The target was a RelE/ParE family toxin from a type II toxin-antitoxin system of Cytophagales. Its binding site lay mostly on helices, with a contribution from a strand, and mixed aliphatic side chains with charged ones.

Target sequence: MDYEIVIKPDAEIDIRDAVKWYEDKKEGLGLRFIKELDQKLIKIRNQPLLYQKRYKLVRMAILSVFKEAIHFTVEENRVYVHAVLATARDPKIWNKLS

Starting nanobody (VHH) sequence: QVQLQESGGGLEQPGGSLRLSCATSGVTGIVLALGWYRQAPGKQRELVATFLGRWLKEYADFVEGRFTISRDNAKNTVYLQMNGLRPEDTAVYYCHARFADDDDDSTEEYWGQGTQVTVSS

A model of the two together, with the target as the first chain:
Amino acid sequence: MDYEIVIKPDAEIDIRDAVKWYEDKKEGLGLRFIKELDQKLIKIRNQPLLYQKRYKLVRMAILSVFKEAIHFTVEENRVYVHAVLATARDPKIWNKLS
Amino acid sequence: QVQLQESGGGLEQPGGSLRLSCATSGVTGIVLALGWYRQAPGKQRELVATFLGRWLKEYADFVEGRFTISRDNAKNTVYLQMNGLRPEDTAVYYCHARFADDDDDSTEEYWGQGTQVTVSS
């Protein structure tokens, strides 16, 4: 069964903020982030239940290169994306990675 | 080869509506961006609305909720529903796409031939 991805408003904001942040770091980096995000969302859509619940009904998938975490729930045939957040919002961690 | 074909432009009155269509073919990579730009005479081409990846939508500020981008994956078509048309919306509207190879970070950019939208003053 094909699941439907639903990006919730807060997650849309998260994604736009991340794209802007990465593009400010380097031209084209925002699109590279979109590429990895899109590929991960496809994997989640295909097999969302492979991702273990972390808190209540929320599951999490982490991007390999960009280290952003996709927070989602699964209800019926839908995957609700609630947030896309850096795995750490600590500036010390970002300074080490940049 | 990638081809983008726009349709649905025309002449409309202020407050009217138009629906633009862009049929895509020959796509062999990952869709990074798929949407609409416009260019009025003597002005720079500017973003109107675009998908980023499969699920995220972005609109220019001047759209002010009047336009809606959508897609039909079965028909490989992206749409722009234009409501509340104003004379300043008069422009050639271009379908725009950017694709990436699965294996590397190279991207390719494609443009349609454009479709004229004219809103009478």
């Amino acid at each position: 069964m094909d699941y439907e991805i639903v990006i919730k408003p807060d997650a849309e904001i998260d994604i736009r903020d991340a794209v802007k942040w990465y593009e400010d770091k380097k031209e084209g980096l925002g699109l590279r982030f979109i590429k990895e995000l899109d590929q991960k969302l496809i994997k989640i859509r295909n097999q969302p239940l492979l991702y273990q619940k972390r808190y209540k009904l929320v599951r999490m998938a982490i991007l390999s290169v960009f280290k952003e975490a996709i927070h989602f729930t699964v209800e019926e045939n839908r995957v609700y994306v609630h947030a896309v957040l850096a795995t750490a919002r600590d500036p010390k961690i970002w300074n080490k990675l940049s | 080869q990638v081809q983008l074909q726009e349709s649905g432009g025309g002449l409309e009155q202020p407050g009217g509506s138009l629906r633009l269509s862009c049929a895509t073919s020959g796509v062999t990579g990952i869709v990074l961006a798929l949407g609409w730009y416009r260019q009025a005479p003597g002005k720079q081409r500017e973003l109107v609305a675009t998908f980023l990846g499969r699920w995220l939508k972005e609109y220019a500020d001047f759209v002010e909720g009047r336009f809606t981008i959508s897609r039909d994956n079965a028909k490989n078509t992206v749409y722009l529903q234009m409501n509340g048309l104003r004379p300043e919306d008069t422009a050639v509207y271009y379908c725009h796409a950017r694709f990436a190879d699965d294996d590397d970070d190279s991207t390719e950019e494609y443009w349609g031939q454009g479709t004229q939208v004219t809103v009478s003053s």

All structures and effects on binding described here were computed rather than measured. Residues are numbered sequentially along each chain, without an antibody scheme.

In the starting nanobody, CDR2 placed Trp55 against target Ile5, Ile7, Asp38, Leu41 and Ile42, while CDR1 and CDR3 gathered around target Lys35. Each design was made from, and compared with, the best one so far, termed the baseline.

A100W, in CDR3, left predicted affinity about the same. The alanine had rested against target Lys35, and the indole also reached Arg32, but covering more of these flexible, charged side chains brought no evident benefit. The baseline was kept.

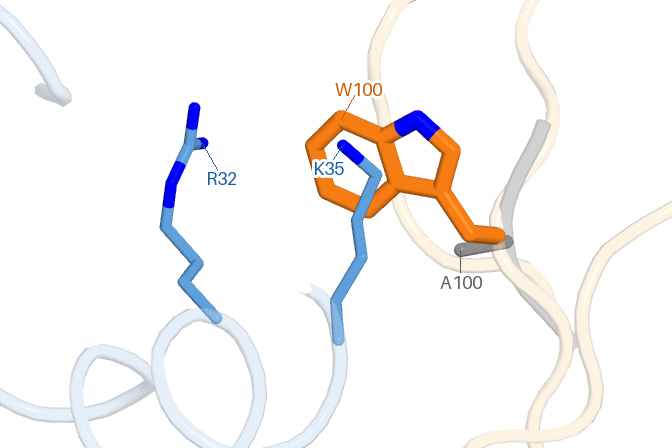
A100W beside target Arg32 and Lys35, with the old side chain in gray, the new in orange and target residues in blue. In every panel, a dashed line is a polar contact in that particular model; the description keeps to bonds found in a majority of the models.

L52V+D101Y was predicted to bind far more weakly. In CDR2, Val52 still met target Ile34, and in CDR3, Tyr101 formed a backbone hydrogen bond to target Lys35, which the aspartate had only grazed. These contacts did not explain so large a loss.

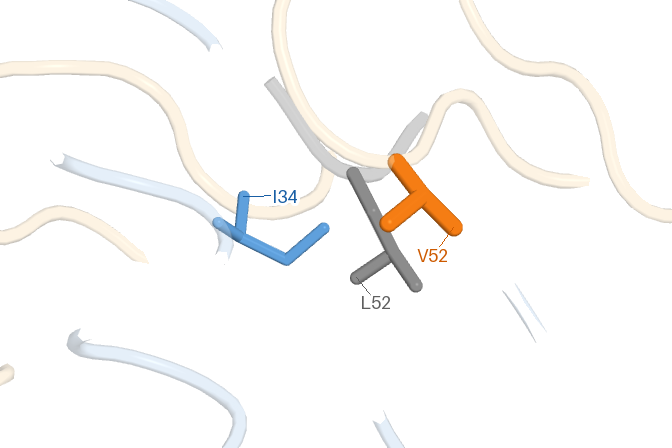
L52V beside target Ile34.

With W55H+D101Q, the modelled interface deteriorated sharply. Binder His55 retained only target Ile5 and Ile7, while its neighbour Arg54 lost a salt bridge to target Asp38 and contact with Ile42. Binder Gln101 gained a backbone hydrogen bond to target Lys35. The smaller, more polar imidazole probably covered the aliphatic patch poorly, although neither mutation was tested alone.

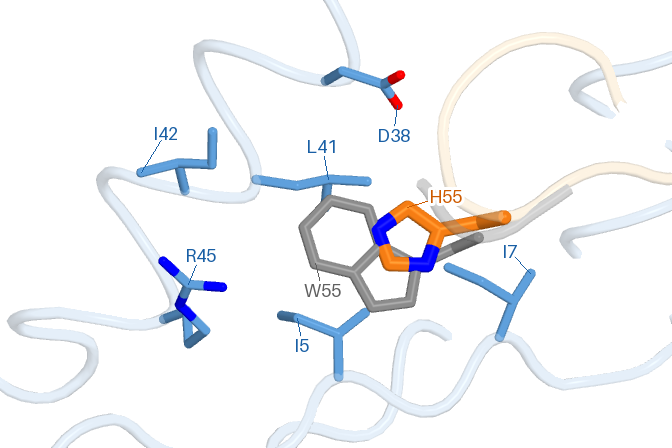
W55H among target Ile5, Ile7, Asp38, Leu41, Ile42 and Arg45.

R54T+D102Y made little difference to predicted binding and was not retained. Binder Thr54 kept the backbone hydrogen bond to target Asp38 and added another hydrogen bond to it, perhaps offsetting the loss of arginine's salt bridge and packing. Tyr102, in CDR3, merely brushed target Lys35.

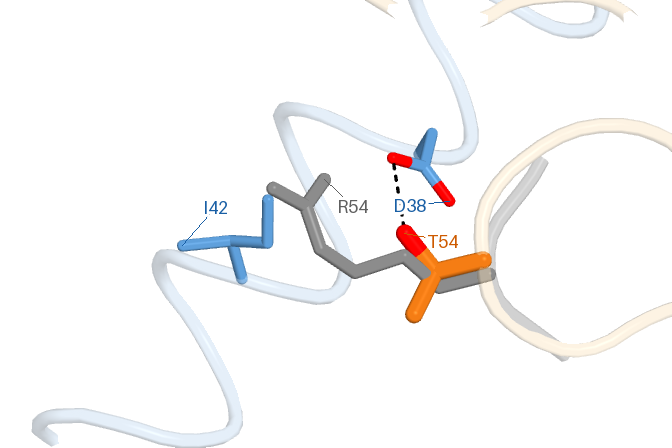
R54T beside target Asp38 and Ile42.

L56V+A100D was predicted to bind more tightly and became the baseline. In CDR2, Leu56 had touched target Glu12, Ile15 and Arg16, whereas valine kept only Ile15. Nearby, binder Lys57 gained a backbone hydrogen bond to target Glu12, and binder Glu58 reached target Arg16. In CDR3, Asp100 added a salt bridge to target Lys35. Either charge pairing or a better-seated CDR2 could have contributed.

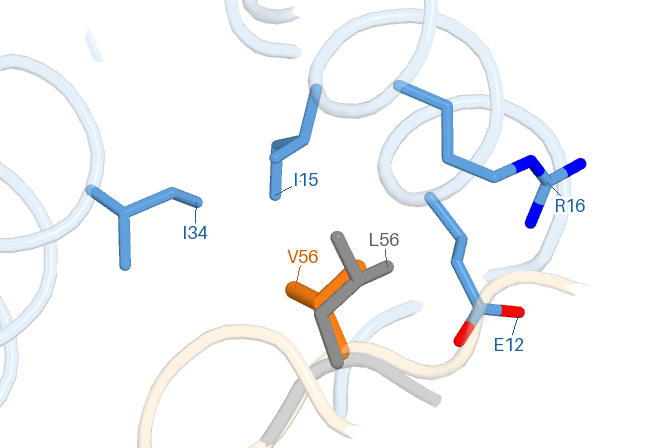
L56V among target Glu12, Ile15, Arg16 and Ile34.

For W55I+R98V, predicted affinity was lower. Binder Ile55 lost the tryptophan's contacts with target Ile7 and Asp38, and Val98 in CDR3 scarcely reached target Leu31, against which the arginine had lain. Hydrophobicity without a broad ring may have been insufficient at position 55.

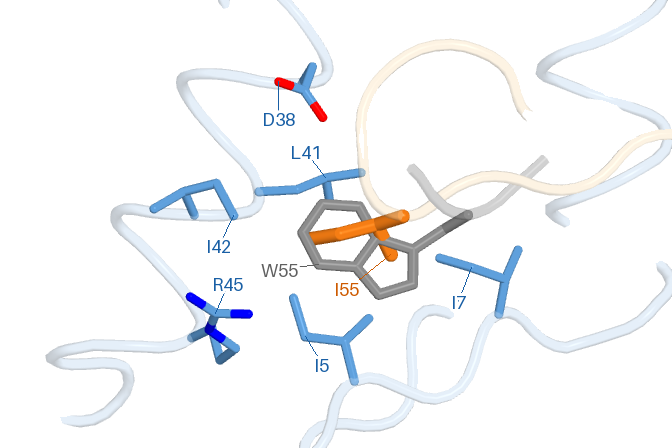
W55I among target Ile5, Ile7, Asp38, Leu41, Ile42 and Arg45.

D100T left predicted binding essentially unchanged, so the aspartate stayed. Threonine lay against target Lys35 without the salt bridge, while binder Asp101 and Asp104 gained backbone hydrogen bonds to that lysine. The charge pair thus appeared replaceable by other polar contacts.

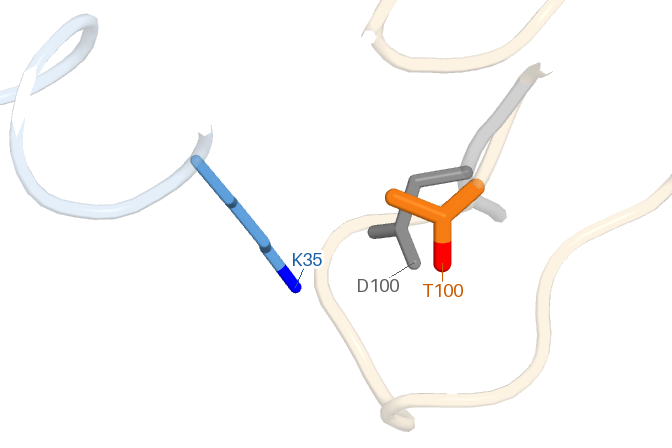
D100T beside target Lys35.

R54K+V56G was expected to reduce affinity. Binder Lys54 kept the backbone bond to target Asp38 and a positive charge near Arg45, but gave up packing against Asp38 and Ile42. Binder Gly56 hardly touched target Ile15. Since threonine had shed the same packing at position 54 without evident cost, the flexible glycine or the uncompensated charge may have mattered more.

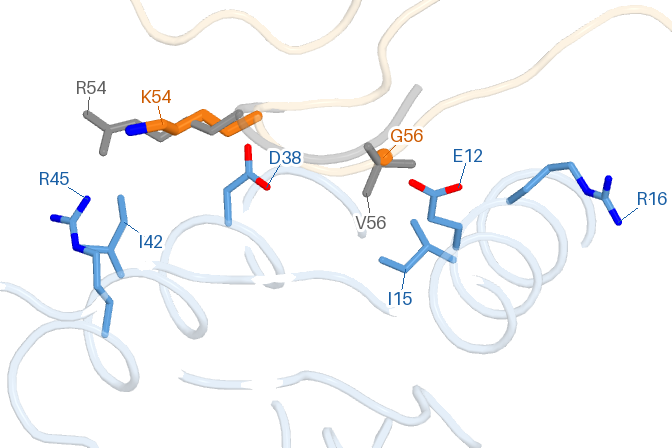
R54K+V56G among target Glu12, Ile15, Arg16, Asp38, Ile42 and Arg45.

G53L, in CDR2, weakened predicted binding. Glycine had made only glancing contact, whereas leucine pressed against target Ile34, Lys35 and Asp38. Meanwhile, binder Lys57 lost its backbone bonds to target Glu12 and Arg16. The added bulk probably disturbed the seating of the loop.

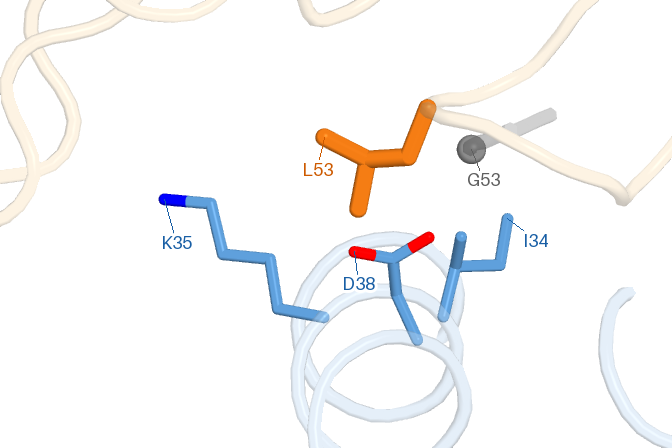
G53L beside target Ile34, Lys35 and Asp38.

With A33P+D105L, the modelled interface deteriorated. The pose shifted, and in CDR1, Pro33 gained contact with target Leu31 while binder Leu32 lost both target Leu31 and Lys35. In CDR3, Asp105 had grazed target Arg32, but leucine found no stable partner. Proline's backbone constraint was one possible cause.

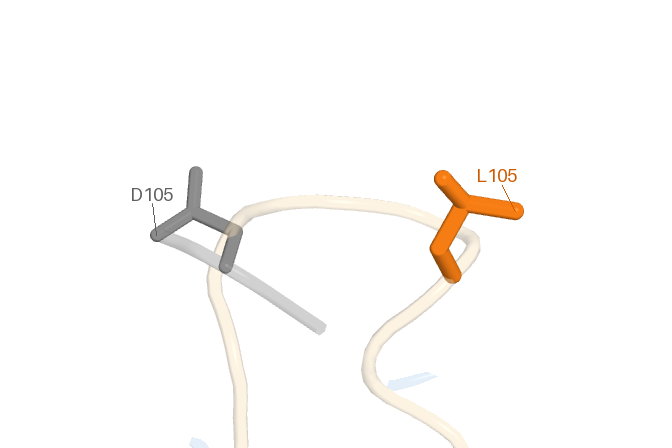
D105L, with the old binder laid onto the new pose and no target residue near enough to draw.

R54S+W55F was predicted to bind about as tightly as the baseline, which was kept. Binder Phe55 reproduced the tryptophan's contacts, and Ser54 hydrogen-bonded to target Asp38 as threonine had. A nonpolar aromatic face therefore seemed sufficient at position 55.

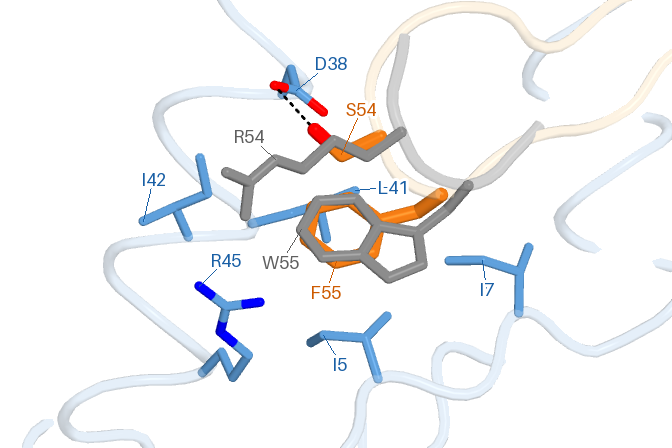
R54S+W55F among target Ile5, Ile7, Asp38, Leu41, Ile42 and Arg45.

V56Y had no appreciable effect on predicted affinity and was set aside. Tyrosine extended beyond target Ile15 to Glu12 and Arg16, but binder Lys57 lost its backbone bonds to those two residues. The gains and losses may have cancelled.

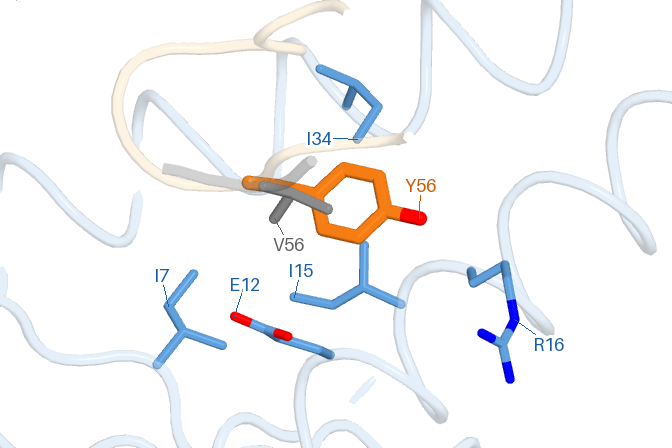
V56Y among target Ile7, Glu12, Ile15, Arg16 and Ile34.

L32I+R98E was predicted to bind more weakly. Binder Ile32 preserved the leucine's contacts with target Leu31 and Lys35, whereas binder Glu98 largely withdrew from Leu31. A carboxylate may have suited that nonpolar spot poorly, though an effect of isoleucine's different branching could not be excluded.

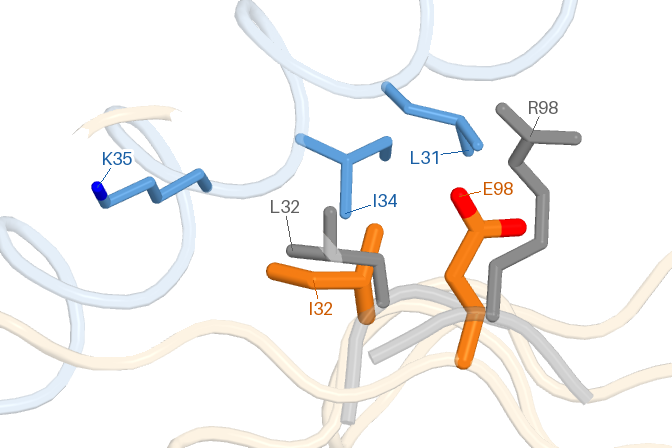
L32I+R98E beside target Leu31, Ile34 and Lys35.

For G53N+K57N, predicted affinity was far lower. The nanobody could not be placed reliably, so no new contacts could be read. Both positions lay in CDR2, with Gly53 close to target Ile34 and Asp38, and the result was consistent with limited room there.

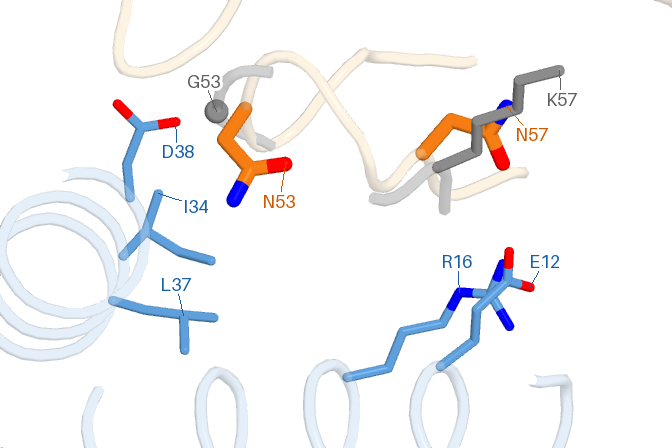
G53N+K57N with target Glu12, Arg16, Ile34, Leu37 and Asp38.

R98S+D105G left the modelled interface about as favorable as before, and the baseline stood. Binder Ser98 gave up most of the contact with target Leu31, and binder Gly105 lost a marginal one with target Arg32. Losing arginine's packing was thus unlikely, by itself, to explain the earlier results with valine and glutamate at position 98.

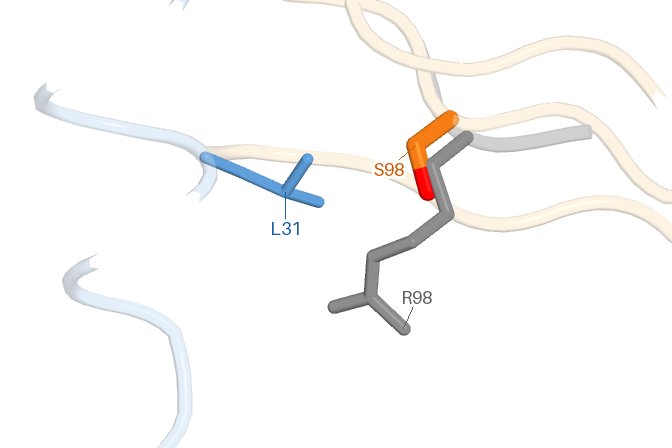
R98S beside target Leu31.

L52Y+D105L was expected to reduce affinity. Binder Tyr52 still met target Ile34 and binder Leu105 now lay against target Arg32, but binder Lys57 lost its backbone bond to target Arg16. The larger ring may have displaced CDR2, although D105L had now appeared in two weaker predictions and could also have been responsible.

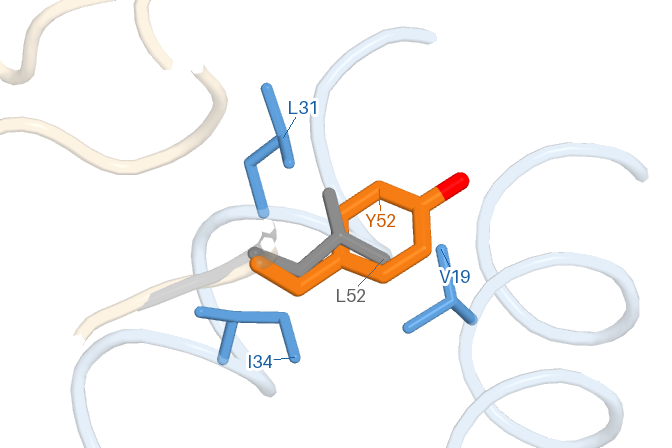
L52Y beside target Val19, Leu31 and Ile34.

With R54L+K57P, predicted binding was stronger, and both mutations were carried forward. Binder Leu54 kept the backbone bond to target Asp38 and the packing against Asp38 and Ile42, while removing a positive charge near Arg45. Binder Pro57 retained the backbone bond to target Arg16 and exchanged the one to Glu12 for packing. Relief of repulsion and a stiffer loop were both plausible causes, as was a new salt bridge from binder Asp102 to target Lys35.

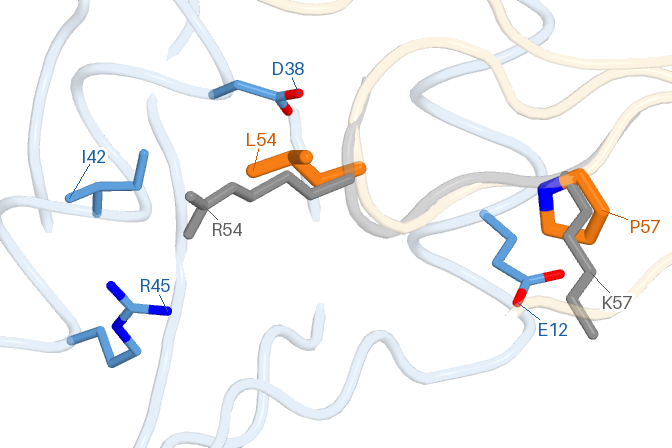
R54L+K57P among target Glu12, Asp38, Ile42 and Arg45.

A33L improved the modelled interface and was retained. Alanine had lacked a stable partner, whereas leucine reached from CDR1 to target Leu31. Binder Leu52 and Val56 also gained contacts with target Arg16 and Ile7, respectively, although the salt bridge from binder Asp102 disappeared. Leucine probably buried nonpolar surface without the disturbance seen in the proline-containing design.

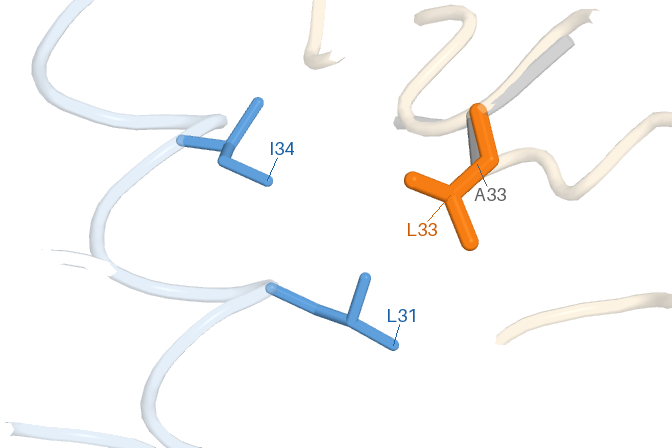
A33L beside target Leu31 and Ile34.

The best design overall carried A33L+R54L+L56V+K57P+A100D. It had a confidently modelled interface and was predicted to bind far more tightly than the starting nanobody.

Final sequence: QVQLQESGGGLEQPGGSLRLSCATSGVTGIVLLLGWYRQAPGKQRELVATFLGLWVPEYADFVEGRFTISRDNAKNTVYLQMNGLRPEDTAVYYCHARFDDDDDDSTEEYWGQGTQVTVSS

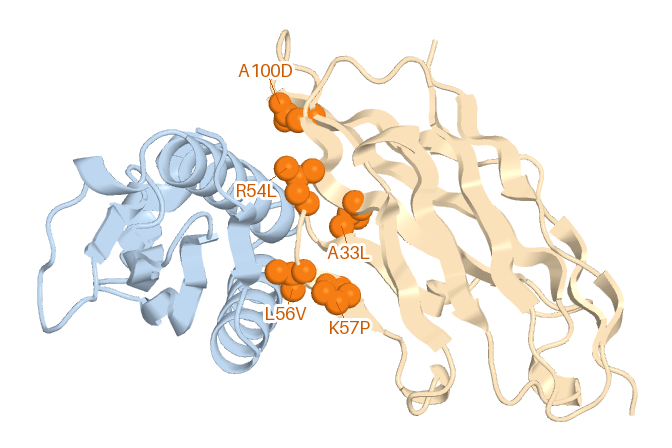
The final complex, with the target in pale blue, the binder in pale orange and side chains that differ from the start as orange spheres.

Taken together, the predictions favored an interface carried by CDR2, with tryptophan or phenylalanine at position 55 covering the aliphatic patch around target Ile5, Ile7 and Leu41. Position 54 kept its backbone bond to target Asp38 with every side chain tried, and did best as an uncharged leucine, paired with Pro57. The preferred loop also had Leu52 against target Ile34, glycine at 53, and a side chain at 56, valine or tyrosine, that reached target Ile15. In CDR1, leucines at 32 and 33 suited target Leu31, while in CDR3, aspartate or threonine at 100 served beside target Lys35.

The predictions disfavored bulk at binder position 53. Less certainly, because these mutations came in pairs, they disfavored histidine or isoleucine at 55, glycine at 56, proline at 33, glutamate at 98, leucine at 105, and valine or tyrosine at 52. Added aromatic side chains in CDR3 brought no predicted gain.